# Side-chain swaps in a nanobody against a halobacterial output domain

Our target was a halobacterial output domain-containing protein from Natrialbaceae, possibly just one domain of it.

Target sequence: MKSQTMRRECEQLSFRVIEAIADTMETDVIDLQPPLYSVIDPTALDLLFSGSGPIRVEFGYEGHTILVDADRTIAVDGTVYD

Starting nanobody, numbered sequentially along the chain: QVQLQESGGGLVQPGGSLRLSCAASGSLFSNAILGWYRQPPGKQREWVATINNKDKTAYADSVKGRFAISRDNAKNTVYLQMNDLKPEDTAVYYCNAFDQLGLSWGQGTQVTVSS

Co-folded model of the target and the binder:
Amino acid sequence: MKSQTMRRECEQLSFRVIEAIADTMETDVIDLQPPLYSVIDPTALDLLFSGSGPIRVEFGYEGHTILVDADRTIAVDGTVYD
Amino acid sequence: QVQLQESGGGLVQPGGSLRLSCAASGSLFSNAILGWYRQPPGKQREWVATINNKDKTAYADSVKGRFAISRDNAKNTVYLQMNDLKPEDTAVYYCNAFDQLGLSWGQGTQVTVSS
Repeated sequence: MKSQTMRRECEQLSFRVIEAIADTMETDVIDLQPPLYSVIDPTALDLLFSGSGPIRVEFGYEGHTILVDADRTIAVDGTVYD
Repeated sequence: QVQLQESGGGLVQPGGSLRLSCAASGSLFSNAILGWYRQPPGKQREWVATINNKDKTAYADSVKGRFAISRDNAKNTVYLQMNDLKPEDTAVYYCNAFDQLGLSWGQGTQVTVSS
């Protein structure tokens, strides 16, 4: 409980994004090529969503469409990840 | 927060070898993905190699067979062995760590391959 709660509260959006992509592609995060950095800067992504304002980002990764909505909900090709 | 510091850069002739080191201090999650990137003169930073906590590695096509990434968990250090260096390998080399807290970068170390 506490470690899972702490992980969710401390986990950055960019890491959730790479996990969602890996899950959709049915592979480990390490097997994703190119690395997320080559497509979108994970630090910049995290900074865009650090405030409370409504931000929405859509980008492509290896033929997949990734959407991050204003409530930080992640979708890959329309499949929602929480 | 992890802090990363690279070392081992320098001037080397074509065909030569260098080993880069990246020491990690502070908090590093066990599932962190560690990597080497480089920024050639006038170009954007590009991926070179990654290694995960199971020592599984991946490489950019331009360095496969010439570069080897490795880690020493006891020393919290990641290495990049660079062999058969070419002028196009000239760049500032950065190590990074990507984990639940996001992406962290070192300050970079210059590698220059020139005759």

Every structure and binding outcome here is a prediction, with no measured affinity behind it.

## Asn52Tyr

Let's begin in the binder's CDR2, where Asn52 rested against the target's Ile30. Swapping it for tyrosine was strongly disfavored by the calculation. The mutant could not be placed reliably, perhaps because the ring needed more room than this spot offered.

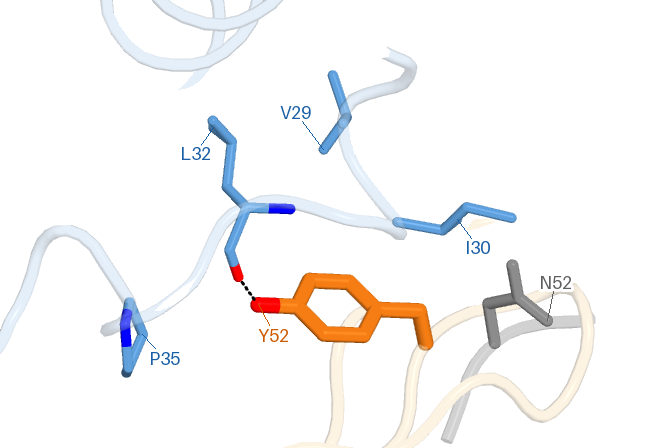
Asn52Tyr near the target's Val29, Ile30, Leu32 and Pro35, with the old side chain gray, the new one orange and target residues blue. These views use one predicted model apiece and draw its polar contacts as dashes; the text follows the consensus of the predictions, so the two can differ.

## Ala58Asn

Further along CDR2, Ala58 only grazed the target's Ile30 and Gln33. With asparagine, predicted affinity was essentially unchanged, and we kept alanine. The amide hydrogen-bonded to Gln33 and the Ile30 backbone, while the binder's Phe98 lost the target's Leu36. New hydrogen bonds may merely replace those made with water.

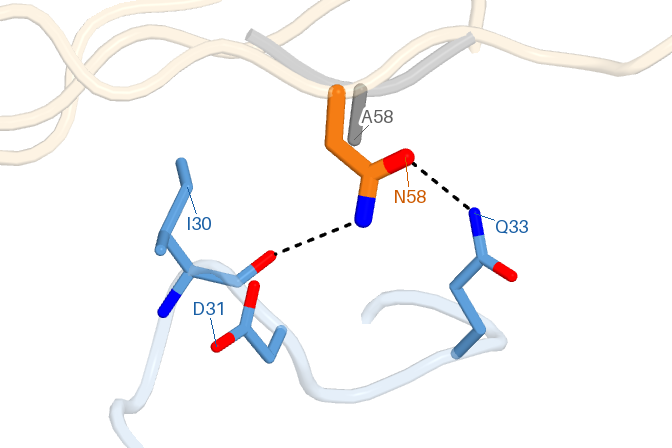
Ala58Asn beside the target's Ile30, Asp31 and Gln33.

## Phe98Trp

In CDR3, Phe98 nestled among the target's Ser14, Phe15, Ile18, Leu36 and Pro42. The tryptophan mutant underperformed badly in silico. No dependable complex emerged, suggesting that this largely hydrophobic pocket could not take a larger ring.

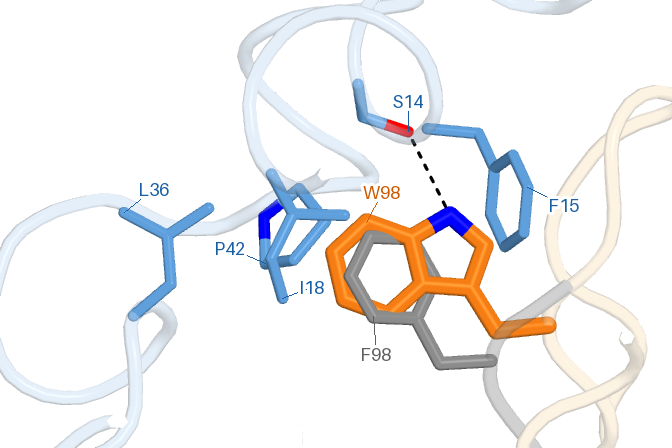
Phe98Trp among the target's Ser14, Phe15, Ile18, Leu36 and Pro42.

## Asn31Ile + Thr50Ile

Here we had two swaps: Asn31 in CDR1 had brushed the target's Phe15, and Thr50 in CDR2 its Ile30. Predicted affinity was lower. Ile31 held no steady contact and Ile50 only skimmed the target's Pro35, so the added hydrophobic surface apparently found little to cover. This mutant alone could not apportion the blame.

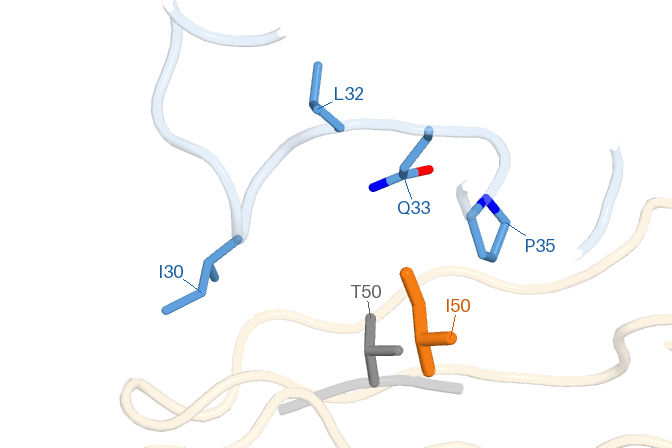
Thr50Ile with the target's Ile30, Leu32, Gln33 and Pro35.

## Thr50Leu + Asp99Trp

This pair enlarged Thr50, lightly touching the target's Ile30, and CDR3's Asp99, at the edge of its Phe15. The calculation heavily disfavored the combination. The binding mode became uncertain, and crowding at either site could have been responsible.

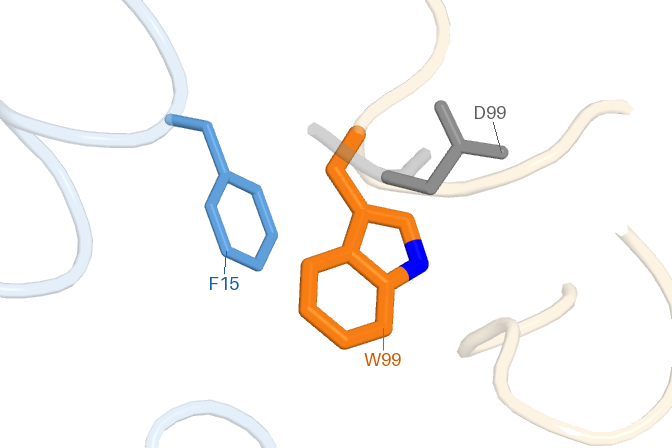
Asp99Trp near the target's Phe15, with the mutant laid onto the earlier design's pose.

## Leu103Tyr

Now to Leu103 in CDR3, which lay against the target's Tyr37 and Pro42. Tyrosine underperformed in silico. It kept both partners, but the binder's Phe98 lost the target's Leu36 and Pro42, as though the rigid ring had disturbed the neighboring packing.

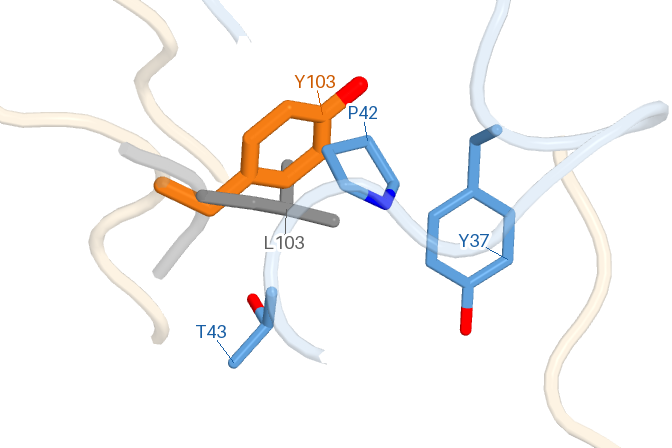
Leu103Tyr beside the target's Tyr37, Pro42 and Thr43.

## Leu103Met

Methionine was next to replace that leucine against the target's Tyr37 and Pro42. Predicted affinity was higher, and this mutant became the current lead. Met103 retained both contacts, and the binder's Phe98 gave up Leu36 but kept Pro42. A flexible, unbranched hydrophobic chain may have fitted better, though no new contact showed why.

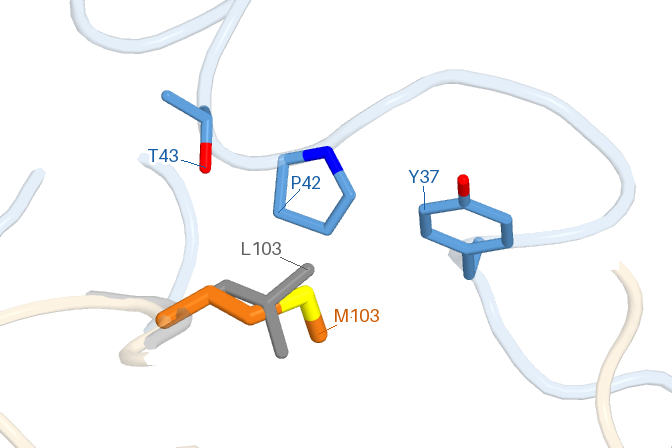
Leu103Met beside the target's Tyr37, Pro42 and Thr43.

## Asn52Asp

With Met103 in place, we return to the binder's Asn52, against the target's Ile30. Aspartate was favored by the calculation and joined the current lead. It still touched Ile30, while the binder's Lys56 gained a salt bridge to the target's Asp28 and the binder's Trp47 picked up Gln33. Possibly the new charge helped orient Lys56, making the benefit indirect.

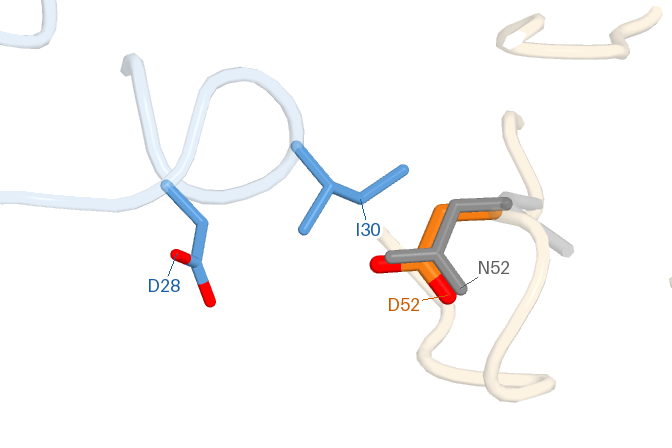
Asn52Asp near the target's Asp28 and Ile30.

## Asn31Tyr

In the current lead, Asn31 made glancing contact with the target's Phe15 and Glu19. Tyrosine lowered the predicted affinity. The ring found no lasting partner, and the binder's Met103 lost the target's Tyr37. Being near Phe15 was evidently not enough for aromatic stacking.

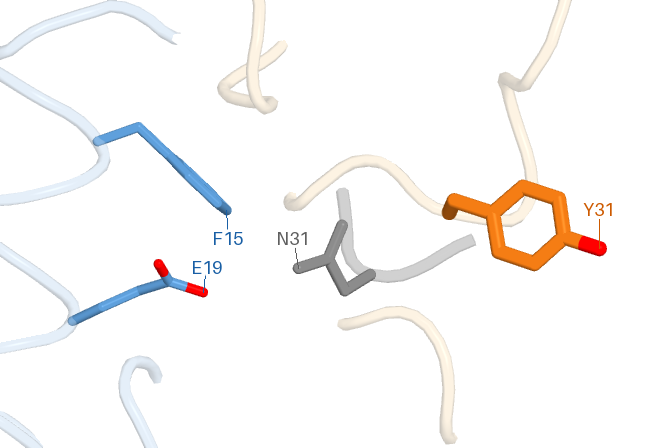
Asn31Tyr near the target's Phe15 and Glu19.

## Gly102Asp

Gly102 in CDR3 just reached the target's Gln12, Ser14 and Asp46. With aspartate, predicted affinity was far lower. The model gave no trustworthy arrangement; repulsion from Asp46, crowding, or the loss of glycine's backbone freedom could each have contributed.

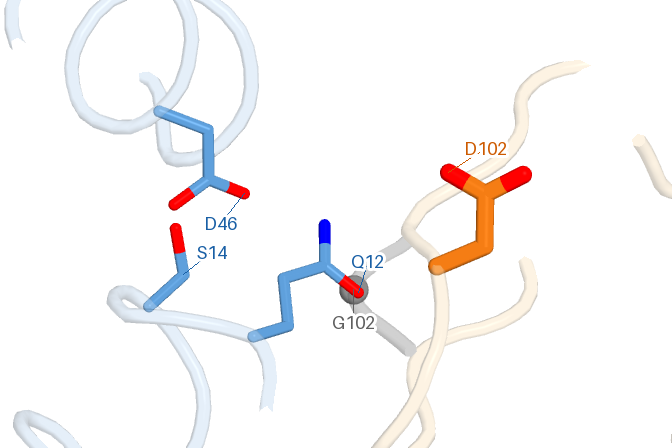
Gly102Asp with the target's Gln12, Ser14 and Asp46.

## Gln100Met

Nearby, the binder's Gln100 leaned on the target's Glu11 and Phe15 and made a backbone-to-backbone hydrogen bond with Gln12. The methionine mutant performed about equally in silico, so glutamine stayed. Met100 traded Phe15 for Arg7 but kept Glu11 and the hydrogen bond. That bond needs no particular side chain, which may explain the tolerance.

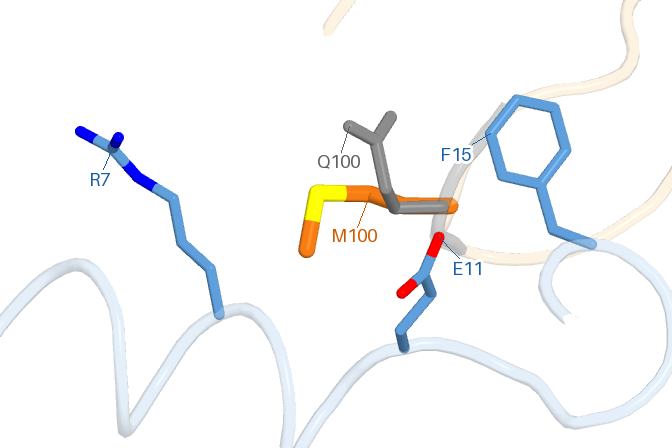
Gln100Met with the target's Arg7, Glu11 and Phe15.

## Met103Gln

What about a polar chain of similar length in place of Met103, which covered the target's Tyr37 and Pro42? The calculation strongly disfavored glutamine. It hydrogen-bonded to the target's Thr43 but abandoned both packing partners, probably a poor trade on a hydrophobic patch.

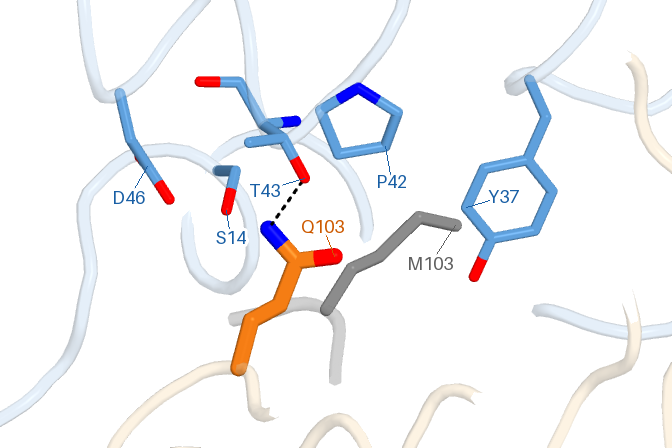
Met103Gln among the target's Ser14, Tyr37, Pro42, Thr43 and Asp46.

## Asp52Val

Next, the binder's Asp52, against the target's Ile30, became valine. This mutant underperformed the current lead in silico. Valine still met Ile30, so a hydrophobic match apparently could not make up for the lost carboxylate.

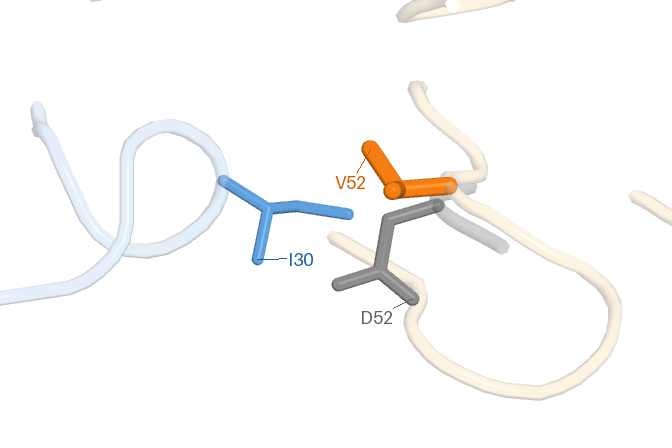
Asp52Val beside the target's Ile30.

## Asn31Ile

This time isoleucine came alone, replacing the binder's Asn31 at the fringe of the target's Phe15 and Glu19. Predicted affinity fell. As with tyrosine, the new side chain had no stable contact and the binder's Met103 lost the target's Tyr37. This rim position seemed to suit a small polar residue.

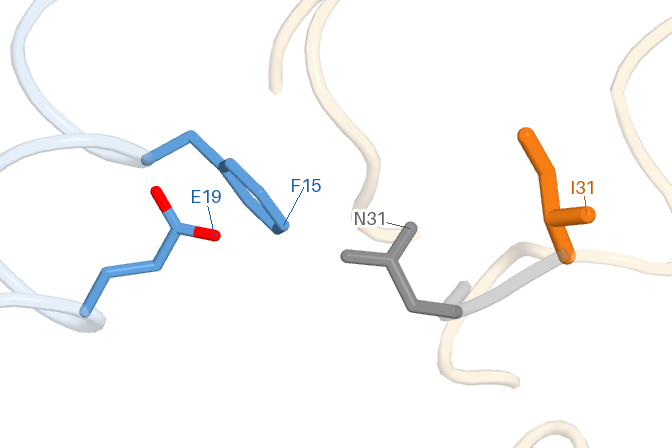
Asn31Ile near the target's Phe15 and Glu19.

## Asp52Ser

Serine put a small, neutral polar group where the binder's Asp52 met the target's Ile30. The swap was disfavored by the calculation, although that contact survived. Aspartate had now outperformed asparagine, valine and serine in silico, which pointed toward its charge as the useful feature.

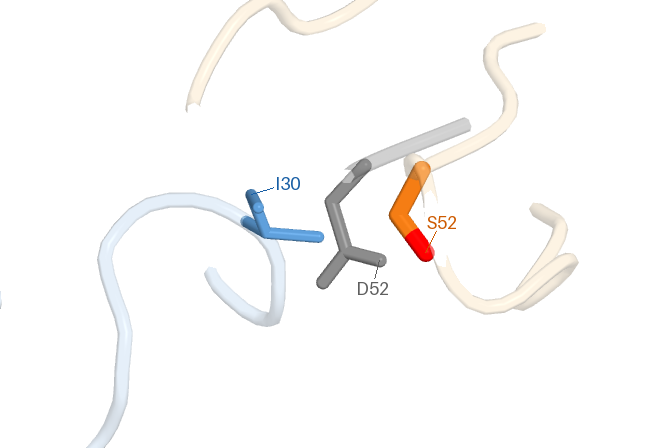
Asp52Ser beside the target's Ile30.

## Asp99Phe

Back in CDR3, Asp99 had only a slight contact with the target's Phe15. Phenylalanine sent the predicted affinity sharply lower. The complex could not be modelled with confidence, echoing the earlier Trp99 double mutant and hinting that large rings did not fit here.

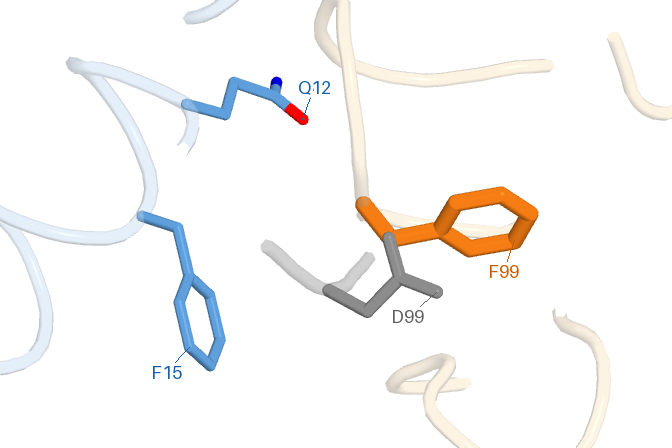
Asp99Phe near the target's Gln12 and Phe15.

## Thr57Pro

Thr57 in CDR2 scarcely reached the target's Ile30. The proline mutant underperformed by a wide margin in silico. Its placement was unreliable; proline restricts the backbone and removes an amide hydrogen, so it may have distorted the segment carrying the binder's Lys56.

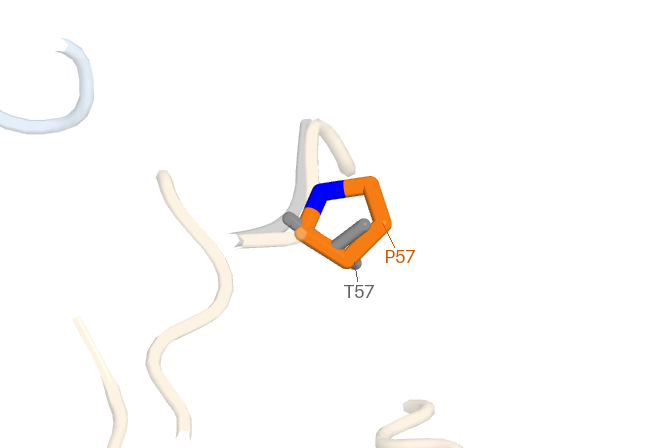
Thr57Pro, with the mutant laid onto the earlier design's pose and no target residue close enough to draw.

## Thr50Ser + Asp99Ser

Here two binder residues became serine: Thr50, by now resting against the target's Ile30, and Asp99, still grazing its Phe15. The mutant outperformed the current lead in silico and replaced it. Both contacts persisted, so they did not explain the gain. Less bulk, or one less negative charge facing an acidic target, might have helped, but neither swap was tested alone.

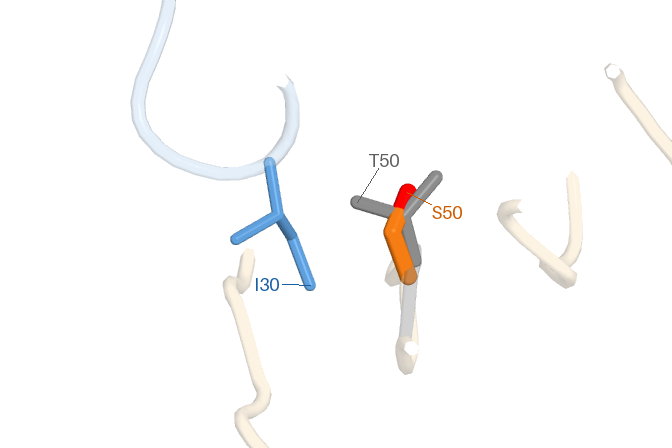
Thr50Ser beside the target's Ile30.

## What this target asks of a binder

The best design overall carried Thr50Ser + Asn52Asp + Asp99Ser + Leu103Met. Its predicted affinity was far higher than at the start, and its interface was modelled with confidence.

Final sequence: QVQLQESGGGLVQPGGSLRLSCAASGSLFSNAILGWYRQPPGKQREWVASIDNKDKTAYADSVKGRFAISRDNAKNTVYLQMNDLKPEDTAVYYCNAFSQLGMSWGQGTQVTVSS

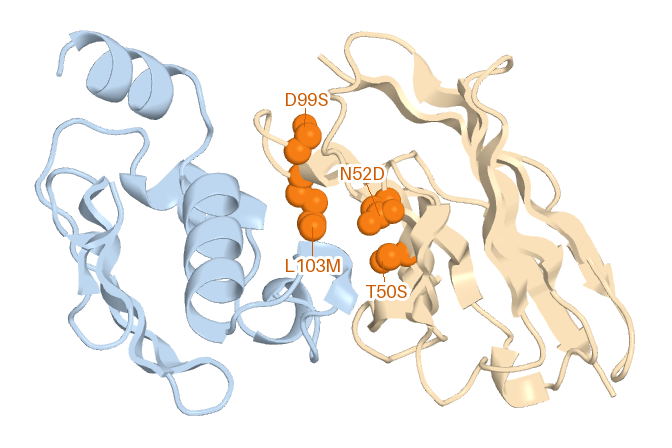
The final complex, with the target pale blue, the binder pale orange and side chains that differ from the start as orange spheres.

So what did the predictions favor? In CDR3, they favored Phe98 against the target's Ser14, Phe15, Ile18 and Pro42, and a flexible hydrophobic Met103 over its Tyr37 and Pro42. Position 100 accepted glutamine or methionine, both keeping the backbone hydrogen bond to the target's Gln12.

In CDR2, they favored Asp52 against the target's Ile30, with Lys56 bridging to its Asp28 and Asp31. Serines at binder positions 50 and 99 were favored as a pair, and Asn31 was preferred at the rim, by the target's Phe15.

Other binder contacts were never varied: Ile33 met the target's Val29, Trp47 met its Gln33 and Pro35, and the framework's Tyr37, Arg45 and Trp105 gathered around the target's own Tyr37.

The predictions argued against larger aromatic side chains at binder positions 31, 52, 98, 99 and 103, isoleucine at 31, glutamine at 103, aspartate at 102 and proline at 57. On this surface, they favored a close fit and well-placed charge over added bulk.